# Substitutions in a minibinder against Francisella HypA

The target is the hydrogenase maturation factor HypA from Francisella: MHEFSLCQSVISIAKKAAENNSKKVSKIVVKIGNLAGVDIESFEFWFPVAAKDSVLEQAKLEIIHEQAIAKCKACEHEFELTRLYEQCPNCGSFEKDILKGKDMLVESIVFN

The starting binder has 78 residues: EIDIDENLAINQKKKEKIFNKFVKKAKDKGISTQQMKSLAKALEKFLDELEENGELEDEEEIEKKLDELIEEILAEID

Predicted starting complex, target first:
Amino acid sequence: MHEFSLCQSVISIAKKAAENNSKKVSKIVVKIGNLAGVDIESFEFWFPVAAKDSVLEQAKLEIIHEQAIAKCKACEHEFELTRLYEQCPNCGSFEKDILKGKDMLVESIVFN
Amino acid sequence: EIDIDENLAINQKKKEKIFNKFVKKAKDKGISTQQMKSLAKALEKFLDELEENGELEDEEEIEKKLDELIEEILAEID
Repeated sequence: MHEFSLCQSVISIAKKAAENNSKKVSKIVVKIGNLAGVDIESFEFWFPVAAKDSVLEQAKLEIIHEQAIAKCKACEHEFELTRLYEQCPNCGSFEKDILKGKDMLVESIVFN
Repeated sequence: EIDIDENLAINQKKKEKIFNKFVKKAKDKGISTQQMKSLAKALEKFLDELEENGELEDEEEIEKKLDELIEEILAEID
């Protein structure tokens, strides 16, 4: 259900972008950080269901995966991670600041 | 670039903040790095569950519950 709600938000953004335009969307590009808390398989499953009878009904969904980057709070080493619990590879600290990869964004919308 | 759901970022920031405070406090109270490996995984799962249930709202209350958990863990280690 969480991912279905995200699909509805994408549809809403696409509708607003297509305001006063009867053209259909041919492709939508969504960027998803690996710490955004999104089950991509579930999102892909629900997308055609949510897009039915909308400007996105015939659109190709393209997903760009964004690798999350953290900065260690103990030694300031920057490192890639996929889970919040991962230790700094330089010093072993669990404390970190997430610099990127925690968001989900509409990257682009392509019209017919 | 358009943010699909501002709540995703807000919730991830809340989890990040709670996670860092718990880890720091547990370390200060004497929980070892080795013990922390499994606790950090359990904490992330707990925070993810709270988010899924719509219960990741009051950071201070969650932090208080986690403080109590630290004290229970410390009592068992003795």

The binder's N-terminal loop pairs backbone to backbone with a target strand at Met104 and Val106. Its first helix runs past target Lys102 and Ile98, and its first two helices meet the target's loop residues Arg83, Leu84, Tyr85 and Phe94. All structures and outcomes here are computed, and none comes from an assay. Substitutions are always in the binder, and the contact partners named are the target's.

## Step 1: E1N, I4G, L8R

Glu1 forms a salt bridge with target Lys31, Ile4 lies against Val10 and the strand, and Leu8 touches Met104. Together, the substitutions make predicted binding far worse. No reliable pose emerges, plausibly because glycine and arginine strip a hydrophobic patch of its partners.

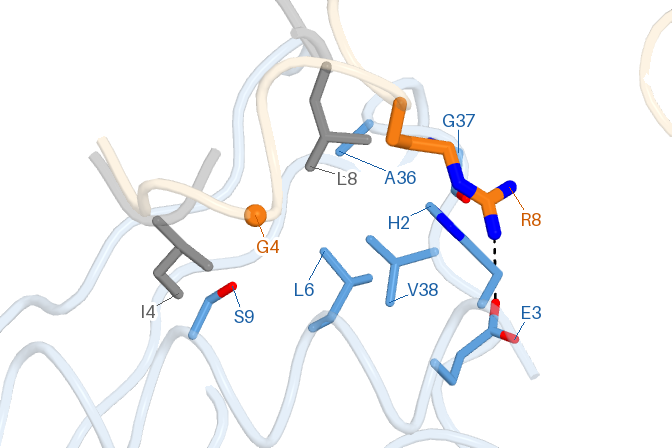
L8R and I4G near target Leu6, Ser9 and Ala36, with old side chains gray, new ones orange and target residues blue. Throughout, dashed lines are the polar contacts of just the one model drawn; the text counts only contacts that most of the models share.

## Step 2: I4F, K13Y, E16F, K37Q

Ile4 sits beside target Val10, Lys13 is near Lys102, and Lys37 touches Gln87. Glu16 pairs with Lys102 and hydrogen-bonds to the Ile98 backbone. Modelled engagement wanes sharply, leaving no dependable pose. Phenylalanine may crowd position 4, and it cannot make Glu16's polar bonds.

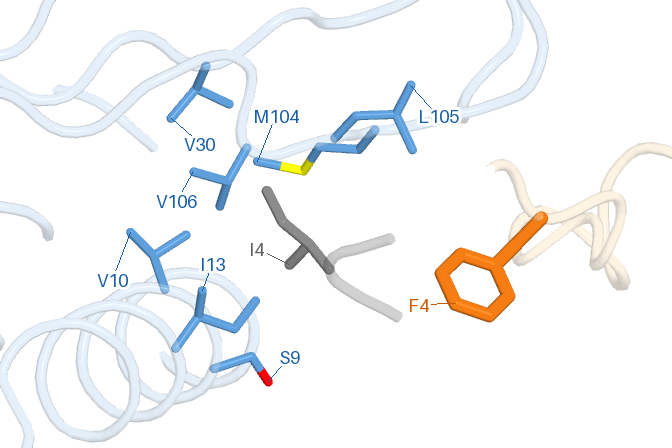
I4F overlaid on the earlier pose, beside target Val10, Ile13 and Met104.

## Step 3: E1N, D3P, D5N

Glu1 pairs with target Lys31, Asp3 touches Leu105, and Asp5 touches Leu6. With these three acids replaced, the binder ends up far worse in predicted binding. Asn1 keeps only Leu105, while Pro3 and Asn5 merely graze the target. Although Ile4 gains Ile13, the loop seems more loosely seated.

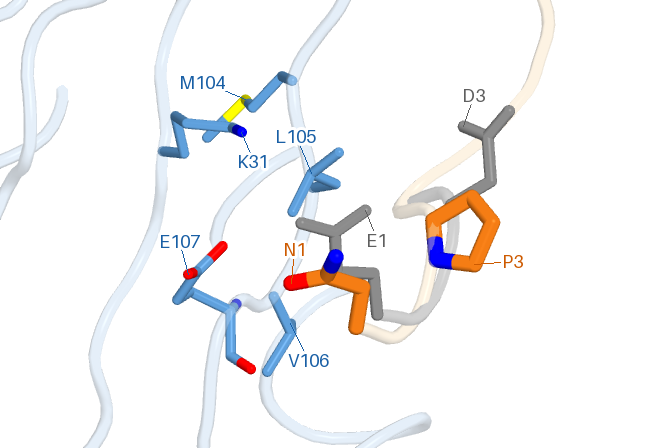
E1N and D3P beside target Lys31, Leu105 and Glu107.

## Step 4: K21L, K24R, I62E

Lys24 brushes target Glu95, while Lys21 and Ile62 make no lasting contact. The variant is predicted to associate about as readily as the running best, and is not kept. The pose shifts, taking Glu1 toward target Ser108 and Val110, but the substituted positions stay peripheral, which probably explains the tolerance.

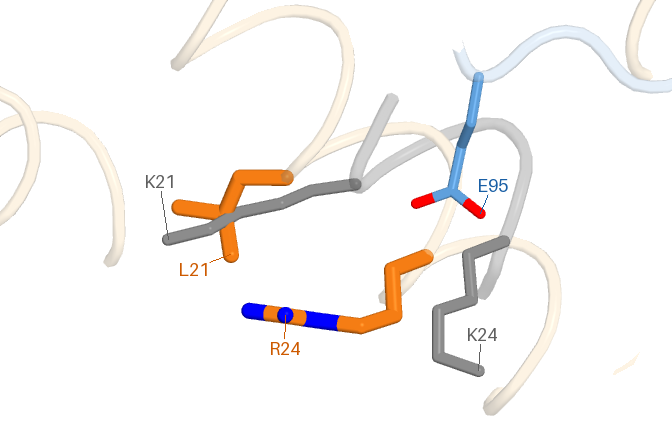
K24R and K21L, shown with target Glu95.

## Step 5: E6Q, L8I, V23A, K41R

Glu6 has no steady partner, Leu8 touches target Met104, Val23 touches Phe94, and Lys41 lies on Tyr85. When these substitutions are introduced, computed binding improves, and the variant becomes the running best.

Ile8 reaches target Leu6 and Ala36 as well as Met104, and Ile4 gains Val30. Arg41 keeps Tyr85, Ala23 only skims Phe94, and Gln6 stays free. Tighter hydrophobic packing around the loop is a likely reason, though no single substitution is isolated.

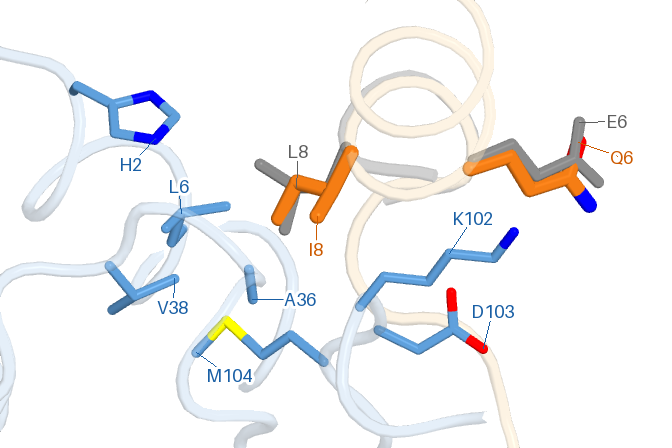
L8I and E6Q, with target Leu6, Ala36 and Met104.

## Step 6: D3E, I8M, Q12M, E16Y

Asp3 touches target Leu105 near Asp103, Ile8 contacts Leu6, Ala36 and Met104, and Gln12 and Glu16 both meet Lys102. The set makes predicted binding much worse.

Glu3 and Met8 keep the same partners, and Met12 adds Leu35 and Ile98. Tyr16, however, loses both the salt bridge and the backbone hydrogen bond, a likely cost. Elsewhere, Asp48 loses target Arg83, Ile4 loses Val30, and Asp5 loses Leu6.

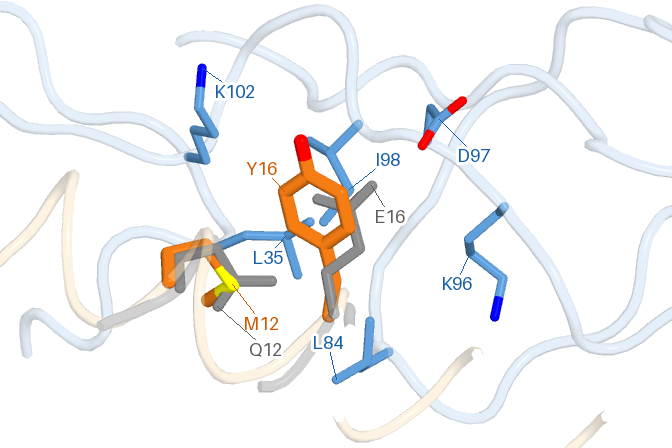
E16Y and Q12M near target Leu35, Ile98 and Lys102.

## Step 7: E1N, D3P, A9N, K24R

Glu1 and Asp3 lie along target Leu105, Ala9 brushes Lys102 and Asp103, and Lys24 now rests on Glu95. Predicted engagement wanes.

Arg24 gains a salt bridge with Glu95, but the pose shifts. Asn1 moves to target Val110, Ile2 swaps its backbone partner from Val106 to Ile109, and Ile4 loses Val10. This altered strand register probably fits less well.

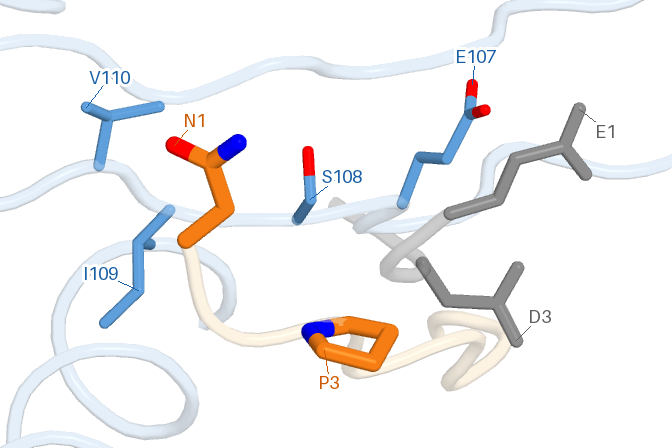
E1N and D3P with the old binder overlaid on the new pose, beside target Glu107, Ser108 and Val110.

## Step 8: E1N, I8V, E16M

Glu1 and Glu16 pair with target Lys31 and Lys102, and Ile8 sits against Leu6, Ala36 and Met104. The binder ends up with far poorer computed binding and no trustworthy pose. Methionine cannot replace Glu16's carboxylate, and the smaller valine may leave a gap.

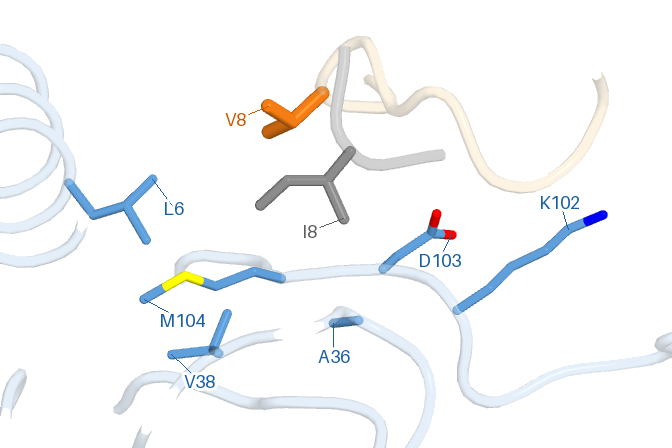
I8V overlaid on the earlier pose, near target Leu6, Ala36 and Met104.

## Step 9: E1Y, D3N, K37Y

Glu1 pairs with target Lys31, Asp3 touches Leu105, and Lys37 touches Gln87. This variant is expected to associate far less readily than the running best.

Tyr1 lies against Lys31 without a salt bridge, Asn3 keeps Leu105, and Tyr37 turns to Tyr85 and Phe94. Its ring may disturb the second helix, since Glu44 loses a hydrogen bond to the target's Tyr85 backbone and Asp48 loses Arg83.

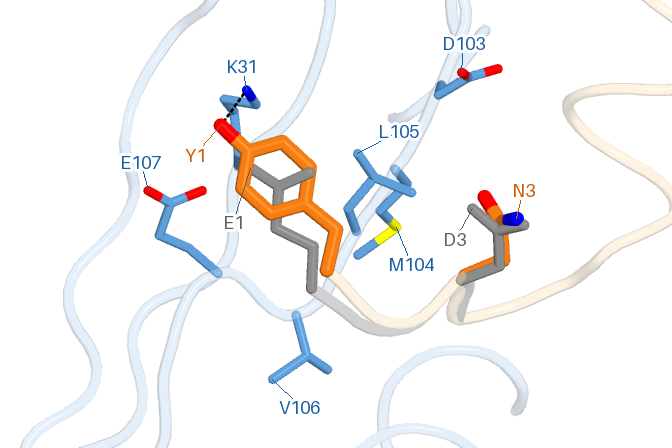
E1Y and D3N beside target Lys31, Asp103 and Leu105.

## Step 10: A9Y, N20V, R41P

Ala9 skims target Lys102, Asn20 hydrogen-bonds to the Lys96 backbone, and Arg41 lies on Tyr85. On substitution, predicted binding declines steeply, and no pose is convincing. Valine cannot make that hydrogen bond, and proline probably distorts the second helix.

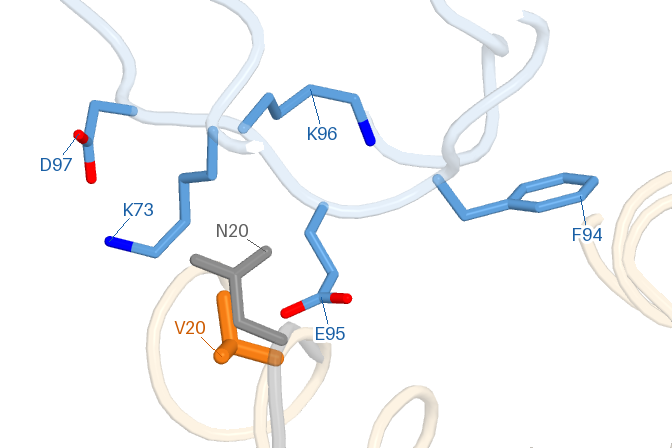
N20V overlaid on the earlier pose, near target Glu95 and Lys96.

## Step 11: E1N, D3P, Q12M

Glu1 pairs with target Lys31 but lies near Glu107, Asp3 lies near Asp103, and Gln12 touches Lys102. These substitutions improve predicted binding, and all are carried forward.

Asn1 and Pro3 both rest on target Leu105, Met12 adds Leu84, and Ile4 takes over Leu6 from Asp5 and Ile8. Shedding like-charge neighbors and adding hydrophobic contact may outweigh the lost salt bridge. Yet E1N with D3P fared poorly in steps 3 and 7, as did Q12M in step 6, so the benefit appears to depend on context.

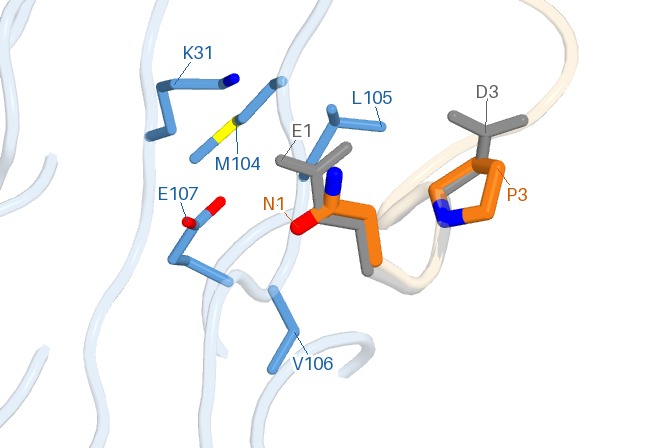
E1N and D3P along target Lys31, Leu105 and Glu107.

## Step 12: I2M, I8F, M12Y, D48Q

Ile2 touches target Ile13, Ile8 touches Ala36 and Met104, Met12 spans Leu84 and Lys102, and Asp48 pairs with Arg83. Computed engagement falls away sharply, without a credible pose. The rings may be too bulky, and glutamine gives up a salt bridge.

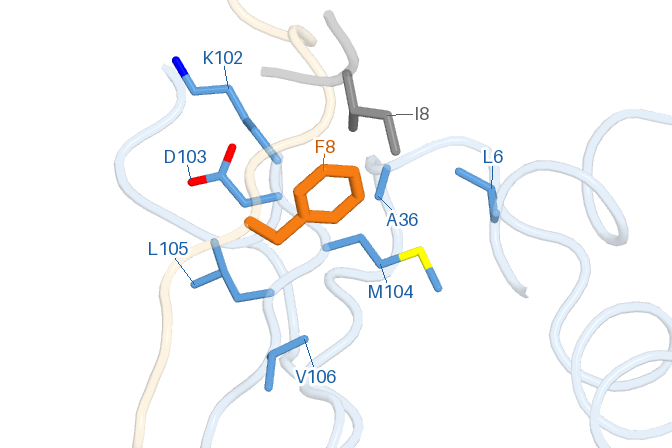
I8F overlaid on the earlier pose, beside target Leu6, Ala36 and Met104.

## Step 13: N1Y, M12Y, K15L, R41A

Asn1 touches target Leu105, Met12 touches Leu84 and Lys102, Lys15 grazes Leu84, and Arg41 covers Tyr85. The binder ends up far worse in modelled binding, with its placement uncertain. Tyrosine may fit less easily than flexible methionine, and alanine probably leaves Tyr85 exposed.

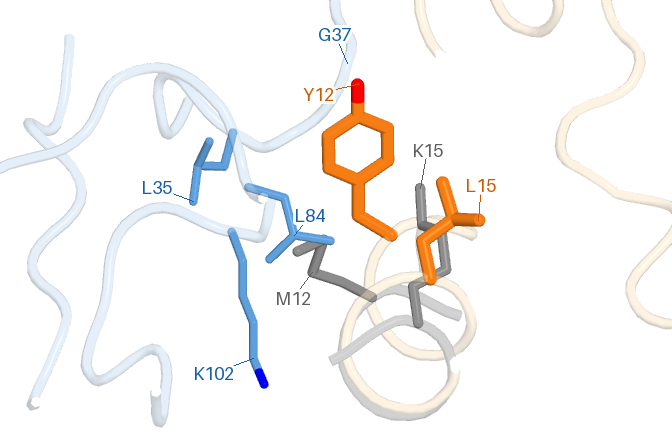
M12Y and K15L near target Leu35, Leu84 and Lys102.

## Step 14: P3K, A9L, E16D, N20D

Pro3 touches target Leu105, Ala9 skims Lys102, and Glu16 and Asn20 bond to the Ile98 and Lys96 backbones. The variant is predicted to associate much less readily, and yields no secure pose. Asp16 may be too short, while Asp20 adds negative charge near target Glu95 and Asp97.

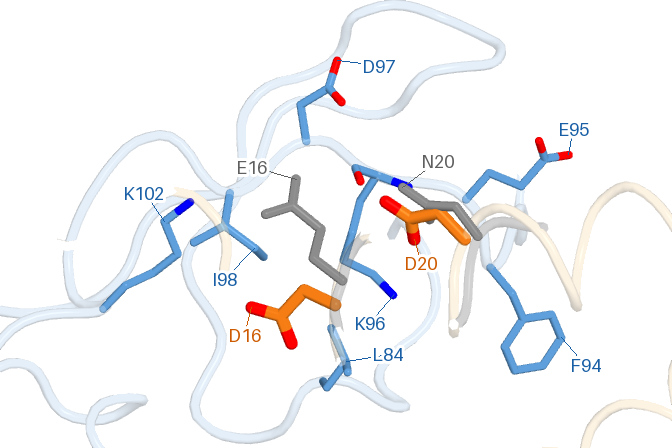
E16D and N20D overlaid on the earlier pose, near target Glu95, Asp97 and Lys102.

## Step 15: M12E, E16Y, D48W

Met12 touches target Leu84 and Lys102, while Glu16 and Asp48 pair with Lys102 and Arg83. With these substitutions, predicted binding declines severely and the pose is unresolved. Removing both salt bridges while placing a charge beside Leu84 is a plausible cause.

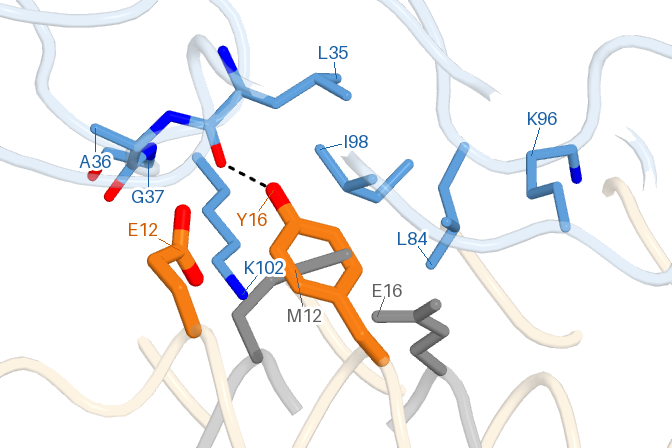
E16Y and M12E near target Leu84, Ile98 and Lys102.

## Step 16: K15M, E16Y, K24R, K37Y

Lys15 brushes target Leu84, Glu16 holds Ile98 and Lys102, Lys24 touches Glu95, and Lys37 touches Gln87. These changes make expected binding far worse, with no reliable pose. K24R was tolerated in step 4, so suspicion falls mainly on the tyrosines, each seen before alongside lost polar bonds.

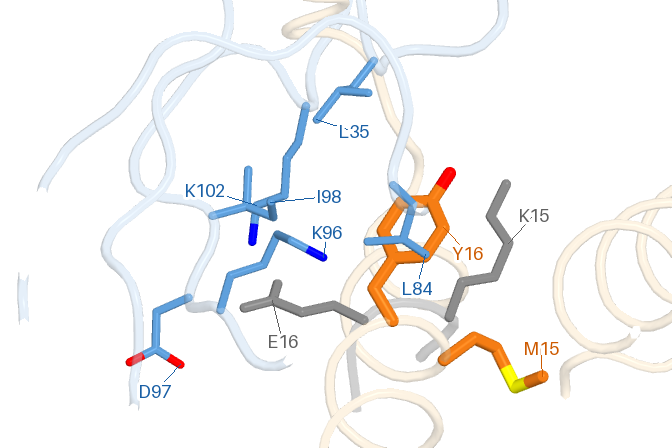
E16Y and K15M overlaid on the earlier pose, near target Leu84, Ile98 and Lys102.

## The final design

The best design overall comes from step 11 and carries E1N, D3P, E6Q, L8I, Q12M, V23A and K41R: NIPIDQNIAINMKKKEKIFNKFAKKAKDKGISTQQMKSLARALEKFLDELEENGELEDEEEIEKKLDELIEEILAEID

Its interface is modelled with confidence, and it is predicted to bind better than the start.

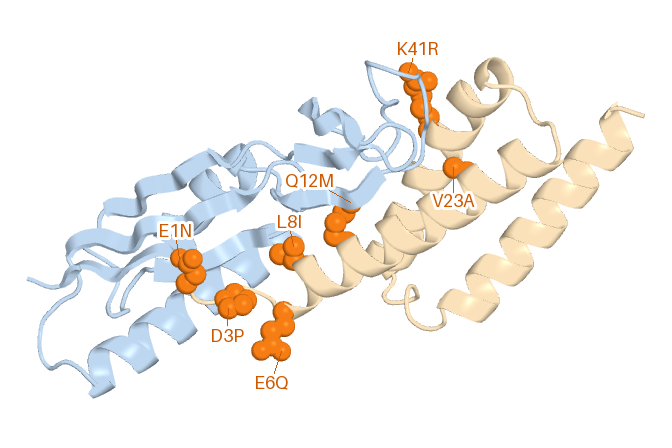
The final complex, with the target pale blue, the binder pale orange and side chains that differ from the start as orange spheres.

## What this target wants

The predictions favor a loop paired with target Met104 and Val106, with isoleucines at binder positions 2, 4 and 8 covering the neighboring hydrophobic surface. Neutral Asn1 and Pro3 suit this loop when accompanied by flexible, nonpolar Met12.

They also favor polar anchors: Glu16 for target Lys102 and the Ile98 backbone, Asn20 for the Lys96 backbone, and Glu44 and Asp48 for Arg83. Every variant replacing Glu16 fares far worse, even with aspartate. Binder Phe19, Met36, Ala40 and Arg41 cover the target's Leu84, Tyr85 and Phe94 patch, although the first three were never varied.

The models argue against aromatic rings at positions 1, 4, 8, 12, 16 and 37, proline within the second helix, and shifts in strand register. Because substitutions always came in groups, each of these preferences remains an inference.